# Mutations at a Four-Stranded Binder Interface on a Bacterial Chemoreceptor Domain

## The target surface and the starting design

The target was a chemoreceptor zinc-binding domain-containing protein from bacteria, and the sequence used may be only one domain of it. The binder covered a largely helical surface on which lysines and arginines surround smaller greasy patches, with a few loop residues at the edge. Binding was judged in silico, from how a model rated each predicted interface; structures and outcomes alike were computed, not measured.

Target sequence: MLHSEEIKNTIGAHGIWKQRLRRAIESGNGDFTVDKIKVDHQCDFGKWLHSLSSDEKNSPHWHNIQQLHAKFHIEAARLFELATQGKQQEALDAMLIGGDFARLSGQLTMAMVKWKSTIT

Starting binder sequence: QLTPEELERYRRLYEAALAEFPKNEAAVARPEADGSLEVEFDDGDIAFAYFDEDDEIVIASDGRLFQ

In silico complex, binder last:
Amino acid sequence: MLHSEEIKNTIGAHGIWKQRLRRAIESGNGDFTVDKIKVDHQCDFGKWLHSLSSDEKNSPHWHNIQQLHAKFHIEAARLFELATQGKQQEALDAMLIGGDFARLSGQLTMAMVKWKSTIT
Amino acid sequence: QLTPEELERYRRLYEAALAEFPKNEAAVARPEADGSLEVEFDDGDIAFAYFDEDDEIVIASDGRLFQ
Repeated sequence: MLHSEEIKNTIGAHGIWKQRLRRAIESGNGDFTVDKIKVDHQCDFGKWLHSLSSDEKNSPHWHNIQQLHAKFHIEAARLFELATQGKQQEALDAMLIGGDFARLSGQLTMAMVKWKSTIT
Repeated sequence: QLTPEELERYRRLYEAALAEFPKNEAAVARPEADGSLEVEFDDGDIAFAYFDEDDEIVIASDGRLFQ
């Protein structure tokens, strides 16, 4: 059974993961690799999303969020790869408002808040 | 740029994040397009602040959530 507390924890996990990625791009340090980033089930958000029951996965909210989450990880991996190729500033610029990274992250967060509102 | 209403909402998120980490006097904050706020404290700790569906502030950090 899906609980609003699970969604709240998961929104927070997404935000923290995103900040850790940004720091890793900025510093060149961290526990990230392109291959790990591409695999969306390595973050707590992805683990939670894919652990849900068949009934919970029948929700149009789940489907929309799953697609947004997967696209977000692809964009995140692209940006991290730029950083590993010595194009750190290009990666940081691409994370600014107006880029796909920011758009997908925002859409994902808002979709999760919306899903939570339907449960409670 | 940001409207006065948007600025006030980010200010509320920032102050709430500082209140949850009272040992830190300074933080760098980064507004996000979705109305959330990234916060990085002077000791390297991070927080993520946002408004939930009831306009209540949620603060996330490594290992815990705050309200």

On the target, one helical stretch ran from Lys8 to Arg23 and supplied Ile11, Gly12, Gly15, Ile16, Lys18, Gln19, Arg20 and Arg22. A second, from Ala102 to Ser117, supplied Gly106, Thr109, Met110, Val113 and Lys116. Ile97, Gly98 and Thr120 lay in loops.

The binder met this surface mainly with its four strands and their connecting loops. Its acidic residues Glu32, Glu38, Glu40, Glu53 and Asp62 formed salt bridges with target lysines and arginines. Ile46, Phe48, Tyr50, Val58 and Ala60 supplied apolar contact, while the backbones of Val39, Gly44 and Ala47 hydrogen-bonded to the target.

## Valine 39 to isoleucine with serine 61 to histidine

The double variant was predicted to bind the target about as well as the running best, which was left unchanged. Residue 39, on the binder's second strand, kept its backbone hydrogen bond to target Gln19. Residue 61, on the fourth strand, touched target Ile16 only marginally, both as serine and as histidine. The valine change merely enlarged one apolar side chain, which probably explains why that contact survived.

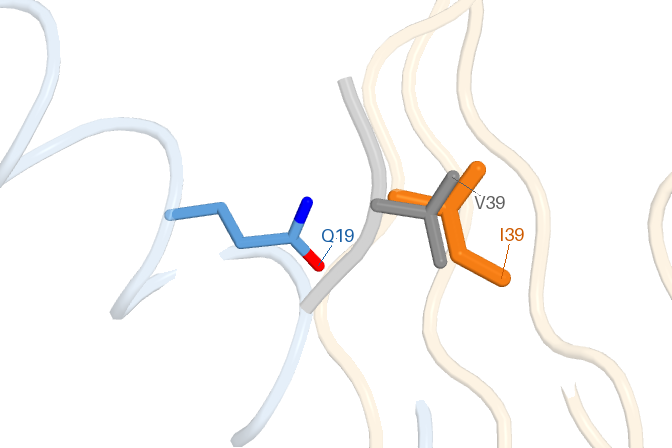
Close-up of valine 39 to isoleucine, with the old side chain in gray, the new one in orange and target residue Gln19 in blue. Dashes in these pictures mark polar contacts in a single prediction; the description keeps to bonds found in a majority of the models.

## Aspartate 45 to serine with alanine 47 to arginine

The predicted effect of this pair was strongly unfavorable for binding, and the running best stood. Both residues lie on the binder's third strand. Asp45 had made only slight contact with target Arg23, whereas the backbone of Ala47 had hydrogen-bonded to target Gln19. The variant's predicted placement was too uncertain for its contacts to be read. A long, charged arginine in place of a small alanine may have crowded the strand, but the two mutations were never separated.

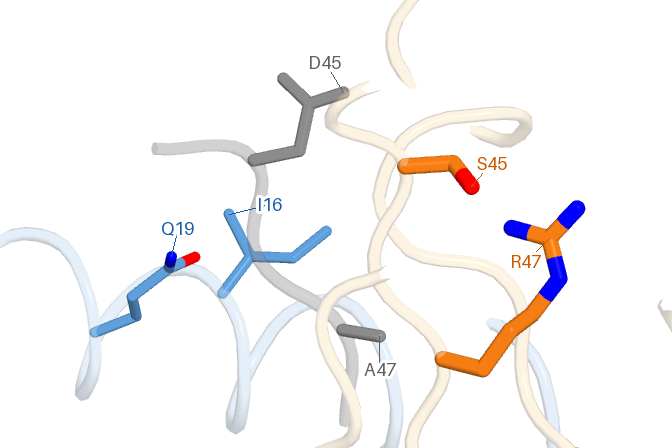
Close-up of aspartate 45 to serine and alanine 47 to arginine, with target residues Ile16 and Gln19.

## Glutamate 53 to glutamine

With the running best as the point of comparison, the predicted binding outcome was a large loss, and the mutation was not carried forward. Glu53, in a binder loop, had formed a salt bridge with target Lys116 and also lain against Ser117. Glutamine is nearly the same size but uncharged, so the loss of attraction to the lysine is the likeliest reason. The model gave no dependable position for the new side chain.

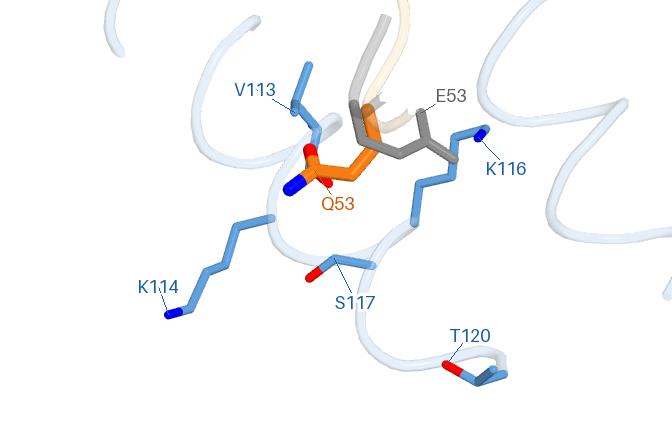
Close-up of glutamate 53 to glutamine, with target residues Val113, Lys114, Lys116, Ser117 and Thr120.

## Alanine 33 to glutamate with isoleucine 46 to leucine

Target affinity was predicted to be higher than that of the running best, and this variant took its place. Loop residue 33 had touched target Ile97 as alanine; as glutamate it kept that contact and its side chain added hydrogen bonds to the backbone of Gly98 and Arg103. On the third strand, residue 46 exchanged contact with Ile16 and Gln19 for contact with Gln19 and Arg23. The new polar contacts of glutamate may have helped, but the gain belongs to the pair, since neither mutation was tried alone.

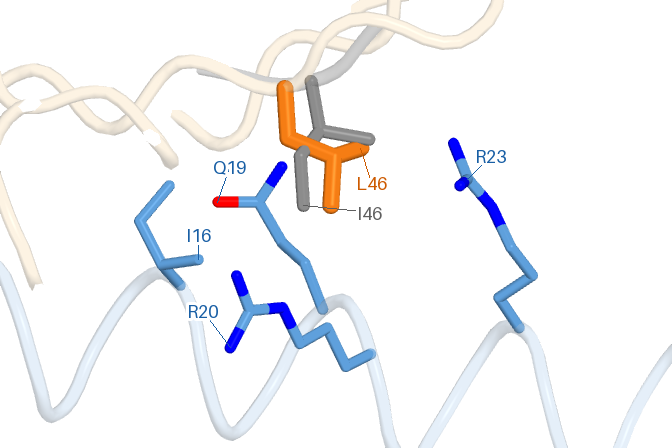
Close-up of isoleucine 46 to leucine, with target residues Ile16, Gln19, Arg20 and Arg23.

## Aspartate 34 to serine with aspartate 62 to glycine

This variant was dropped, as it was predicted to bind the target far worse. Asp34, in a binder loop, had rested against target Gly106, Thr109 and Met110 and hydrogen-bonded to Thr109. Asp62, in another loop, had formed a salt bridge with target Arg20. Both mutations removed a negative charge, a plausible cause of the loss, although the pair alone could not show which mattered more. No reliable contacts were predicted for either replacement.

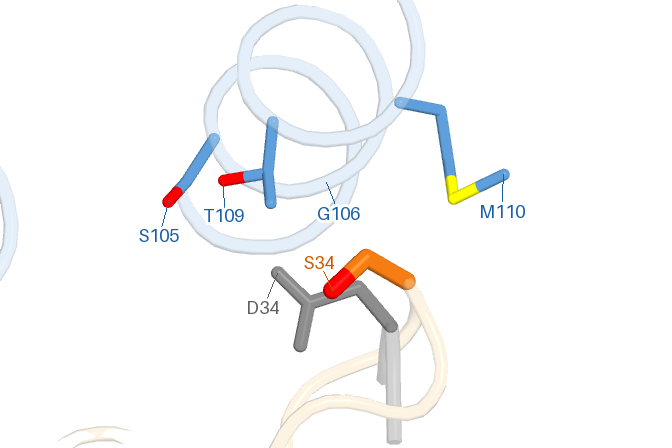
Close-up of aspartate 34 to serine, with target residues Ser105, Gly106, Thr109 and Met110.

## Arginine 30 to tyrosine

With tyrosine at position 30, contact with the target was expected to weaken, a plain loss that left the running best in place. Arg30, on the binder's first strand, sat close to target Arg22, a like charge, but also formed a salt bridge with target Glu26. Tyrosine still lay against Arg22 but could not pair with the glutamate, which may account for the loss. Contacts from binder residues Phe48 and Leu65 to target Ile16 also disappeared.

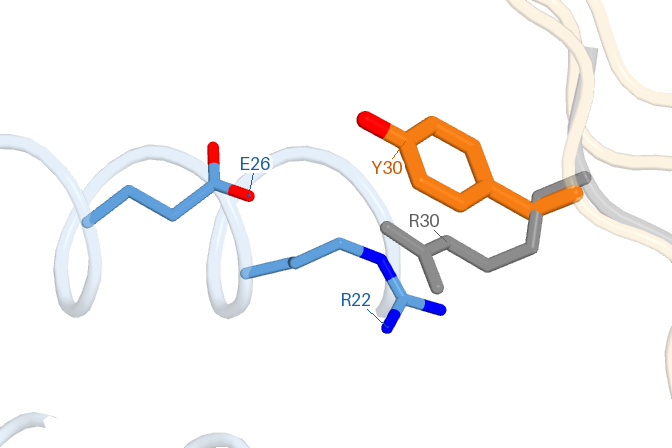
Close-up of arginine 30 to tyrosine, with target residues Arg22 and Glu26.

## Tyrosine 50 to arginine

The variant was predicted to bind the target far less avidly than the running best and was set aside. Tyr50, on the third strand, had nestled against target Ile11 and Val113, while its side chain hydrogen-bonded to the backbone of Lys8. Arginine brings a positive charge to an apolar patch with a lysine nearby, an unfavorable exchange that probably explains the result. The variant's own contacts could not be modelled with confidence.

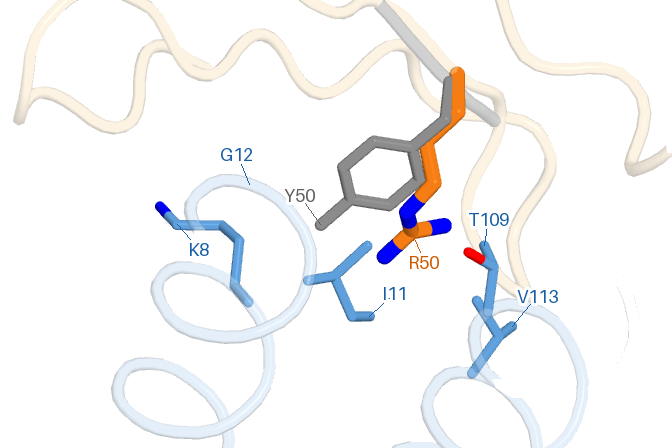
Close-up of tyrosine 50 to arginine, the variant laid onto the earlier design's pose, with target residues Lys8, Ile11, Gly12, Thr109 and Val113.

## Aspartate 62 to tyrosine

The predicted effect was again heavily unfavorable for binding, and the running best did not change. Here position 62 was altered alone. Its aspartate had formed a salt bridge with target Arg20, and tyrosine has no negative charge with which to replace it. That inference also fits the earlier variant with glycine here, though aspartate 34 had changed at the same time.

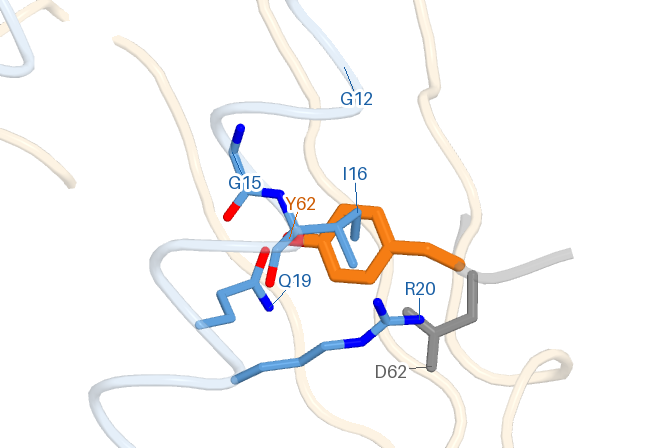
Close-up of aspartate 62 to tyrosine, the variant laid onto the earlier design's pose, with target residues Gly12, Gly15, Ile16, Gln19 and Arg20.

## Leucine 65 to glutamine

Measured against the running best, the predicted binding outcome was a gain, and glutamine 65 was carried forward. Leu65, in a loop near the end of the binder, had touched target Ala13 and Ile16; glutamine made no lasting contact. Phe48 also lost its contact with Ile16, and Phe66 its contact with target Asp44. The listed contacts therefore do not explain the improvement.

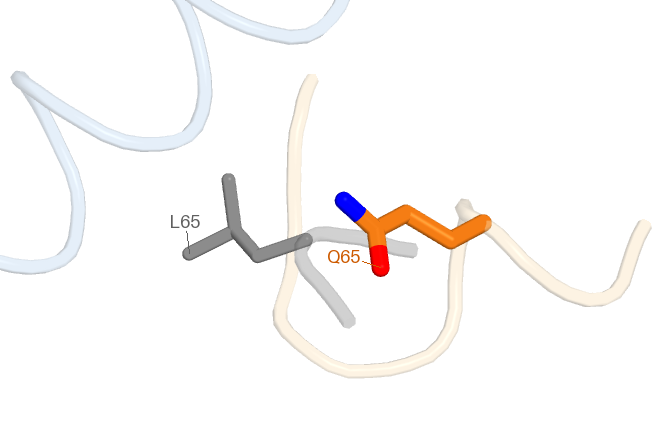
Close-up of leucine 65 to glutamine, the old binder laid onto the new pose, with no target residue close enough to be drawn.

## Leucine 46 to phenylalanine

Predicted affinity for the target was similar to that of the running best, so leucine was retained. On the third strand, phenylalanine kept the contacts with target Gln19 and Arg23 and added one with Arg20. Elsewhere, Arg30 lost its salt bridge with target Glu26. Both side chains are apolar, which probably explains why the site accommodated the larger ring.

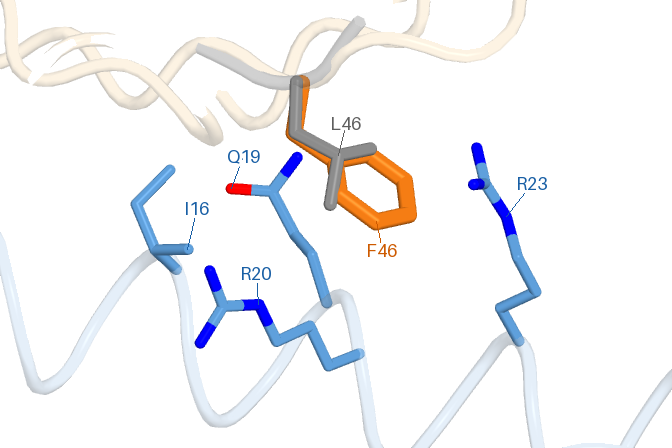
Close-up of leucine 46 to phenylalanine, with target residues Ile16, Gln19, Arg20 and Arg23.

## Arginine 30 to tyrosine, with glutamine at position 65

Repeated on the updated running best, this mutation was dropped, being predicted to bind the target worse. Tyrosine once more stayed against target Arg22 and gave up the salt bridge with Glu26. Tyr50 also lost its contact with Val113. The missing charge pair remains a possible reason, but only a partial one: the phenylalanine 46 variant lost the same salt bridge without a predicted penalty.

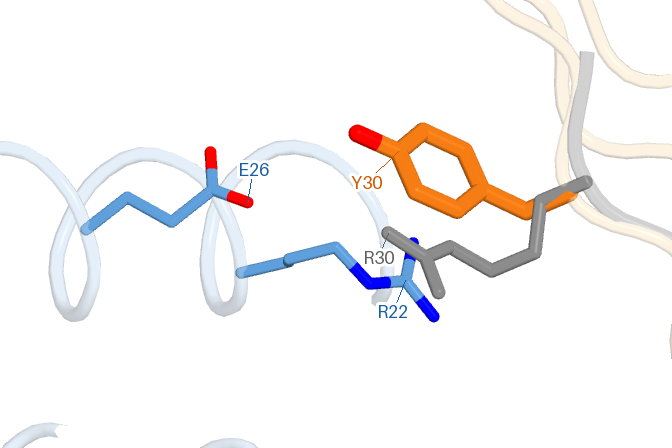
Close-up of arginine 30 to tyrosine, with target residues Arg22 and Glu26.

## Glycine 44 to glutamate

With glutamate at position 44, contact with the target was expected to weaken severely, and the running best was kept. Gly44, on the third strand, had used its backbone to hydrogen-bond to target Arg23. Glutamate might have been expected to attract that arginine, but it also puts a sizable side chain where there had been none. That added bulk may have disturbed the close approach, although the variant's placement was too uncertain to confirm it.

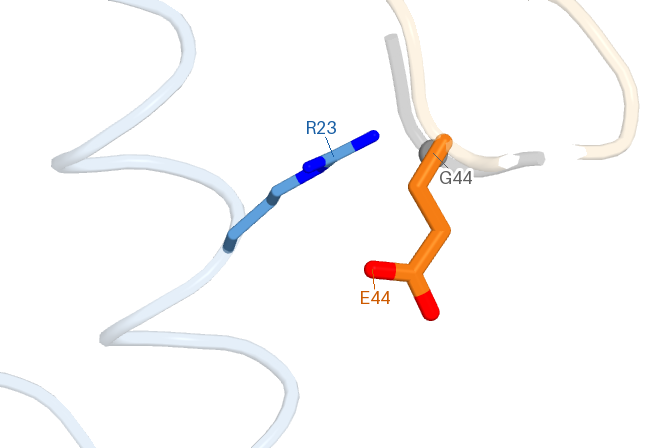
Close-up of glycine 44 to glutamate, with target residue Arg23.

## Arginine 30 to tyrosine with aspartate 54 to asparagine

This pair was predicted to bind the target less avidly than the running best and was not adopted. Tyrosine 30 again touched target Arg22 without the salt bridge to Glu26. Loop residue 54 had no lasting target contact as either aspartate or asparagine. The result matches the two variants with tyrosine 30 alone, so there is no sign that asparagine 54 offset the loss.

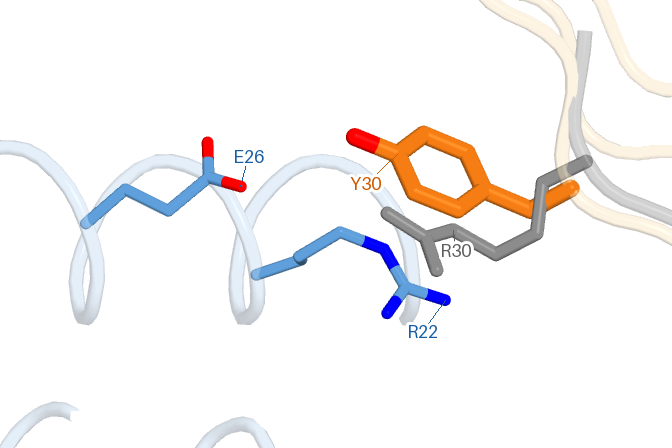
Close-up of arginine 30 to tyrosine, with target residues Arg22 and Glu26.

## Glutamate 38 to aspartate

The predicted effect was favorable for binding, and the variant became the running best. On the second strand, Glu38 had formed salt bridges with target Lys18 and Arg22 while lying against Gln19. Aspartate, one carbon shorter, kept the lysine pairing and the glutamine contact but lost the arginine. Leu46 meanwhile gained contact with target Ile16, which may have compensated, though the contacts do not settle why the variant came out ahead.

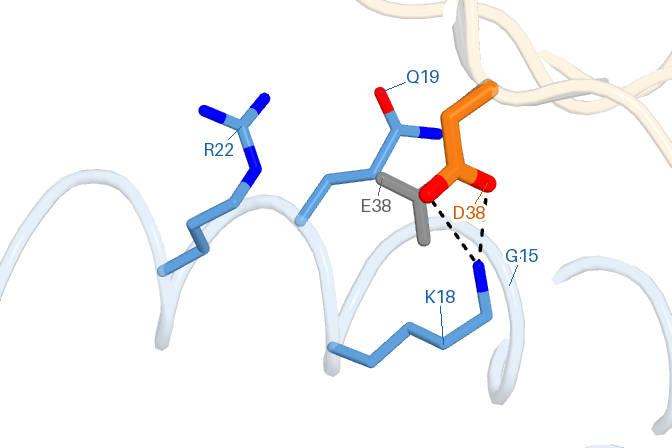
Close-up of glutamate 38 to aspartate, with target residues Gly15, Lys18, Gln19 and Arg22.

## Glutamate 33 to alanine with aspartate 38 to tyrosine

Relative to the running best, the predicted binding outcome was a large loss, and neither mutation was kept. Alanine 33, a return to the starting residue, still touched target Ile97. Tyrosine 38 lay against Gly15 and Gln19, and its side chain hydrogen-bonded to the backbone of Gly15, but the salt bridge with Lys18 was gone. Losing that charge pair is a likely contributor, though the two mutations cannot be judged separately.

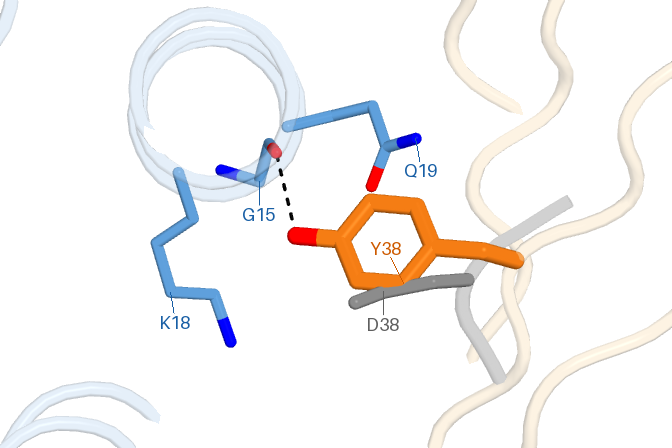
Close-up of aspartate 38 to tyrosine, with target residues Gly15, Lys18 and Gln19.

## Leucine 7 to arginine

Target affinity was predicted to be similar to that of the running best, which remained in place. Residue 7, on the binder's first helix, had no lasting contact with the target before or after the mutation. Its distance from the interface probably explains the indifference.

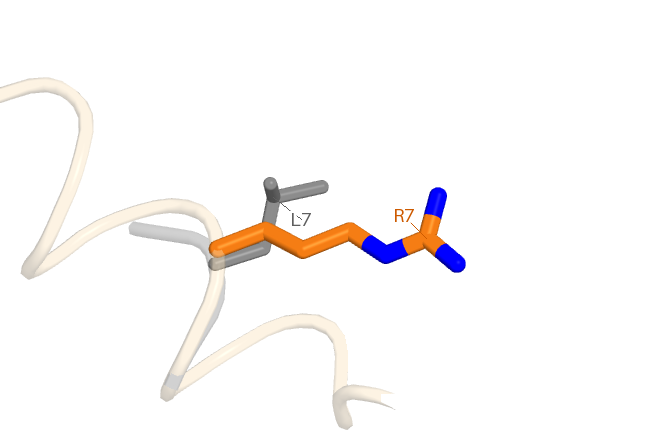
Close-up of leucine 7 to arginine, with no target residue close enough to be drawn.

## Glutamine 65 to glycine

This variant was predicted to bring no gain and no loss, and glutamine was retained. Neither residue made a lasting contact with the target, so removing the side chain probably cost little at the interface.

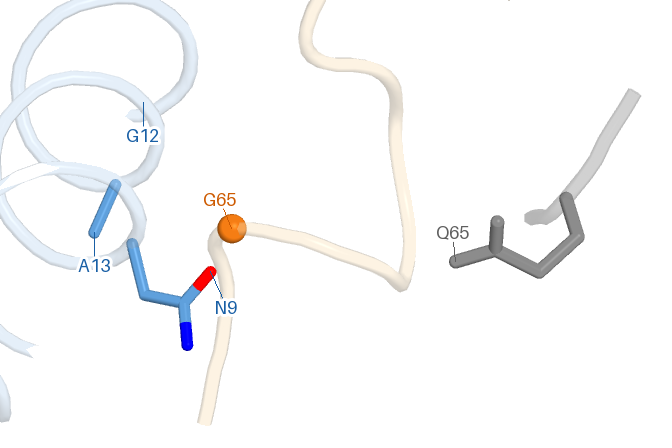
Close-up of glutamine 65 to glycine, the old binder laid onto the new pose, with target residues Asn9, Gly12 and Ala13.

## The final design

The overall best was the glutamate 38 to aspartate variant, which also carried glutamate 33, leucine 46 and glutamine 65. It was predicted to bind far better than the starting design, through a confidently modelled interface.

Final binder sequence: QLTPEELERYRRLYEAALAEFPKNEAAVARPEEDGSLDVEFDDGDLAFAYFDEDDEIVIASDGRQFQ

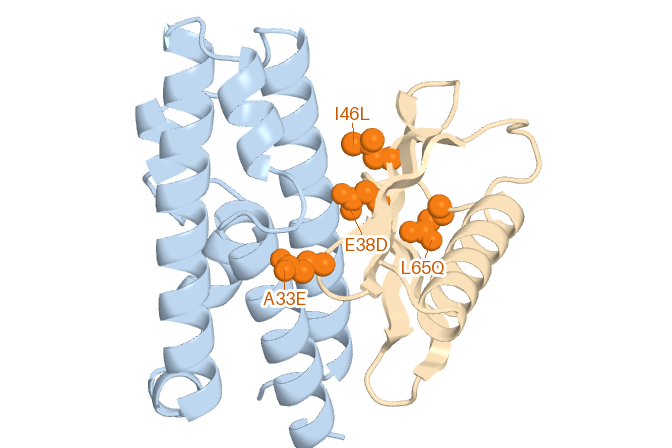
The whole final complex, with the target in pale blue, the binder in pale orange and the side chains that differ from the starting design as orange spheres.

## What this target wants from a binder

The predictions favor acidic side chains facing the target's basic residues. Glutamate 53 opposite Lys116 has the clearest support, because glutamine alone brought a large predicted loss. Aspartate 62 was also sensitive when changed alone, although its salt bridge with Arg20 was not among the final design's contacts. At position 38, opposite Lys18, aspartate was preferred to glutamate; tyrosine fared badly, but only alongside a change at 33. Aspartate 34, near Thr109, appears worth keeping, with the same caution about a paired mutation.

On the third strand, position 50 favors tyrosine against Ile11 and Val113, and arginine is best avoided there. Position 46 appears to need an apolar side chain: leucine and phenylalanine were rated alike, while leucine's advantage over isoleucine was never isolated. Glycine is favored at 44, where glutamate was costly, and a small residue at 47 seems prudent, though arginine was tested there only with a second change.

Arginine 30 was consistently preferred to tyrosine, despite its proximity to Arg22. Position 65 did not need leucine's apolar contact: glutamine was predicted to be better, and glycine matched glutamine. Position 7, away from the interface, offered no predicted benefit from a new charge.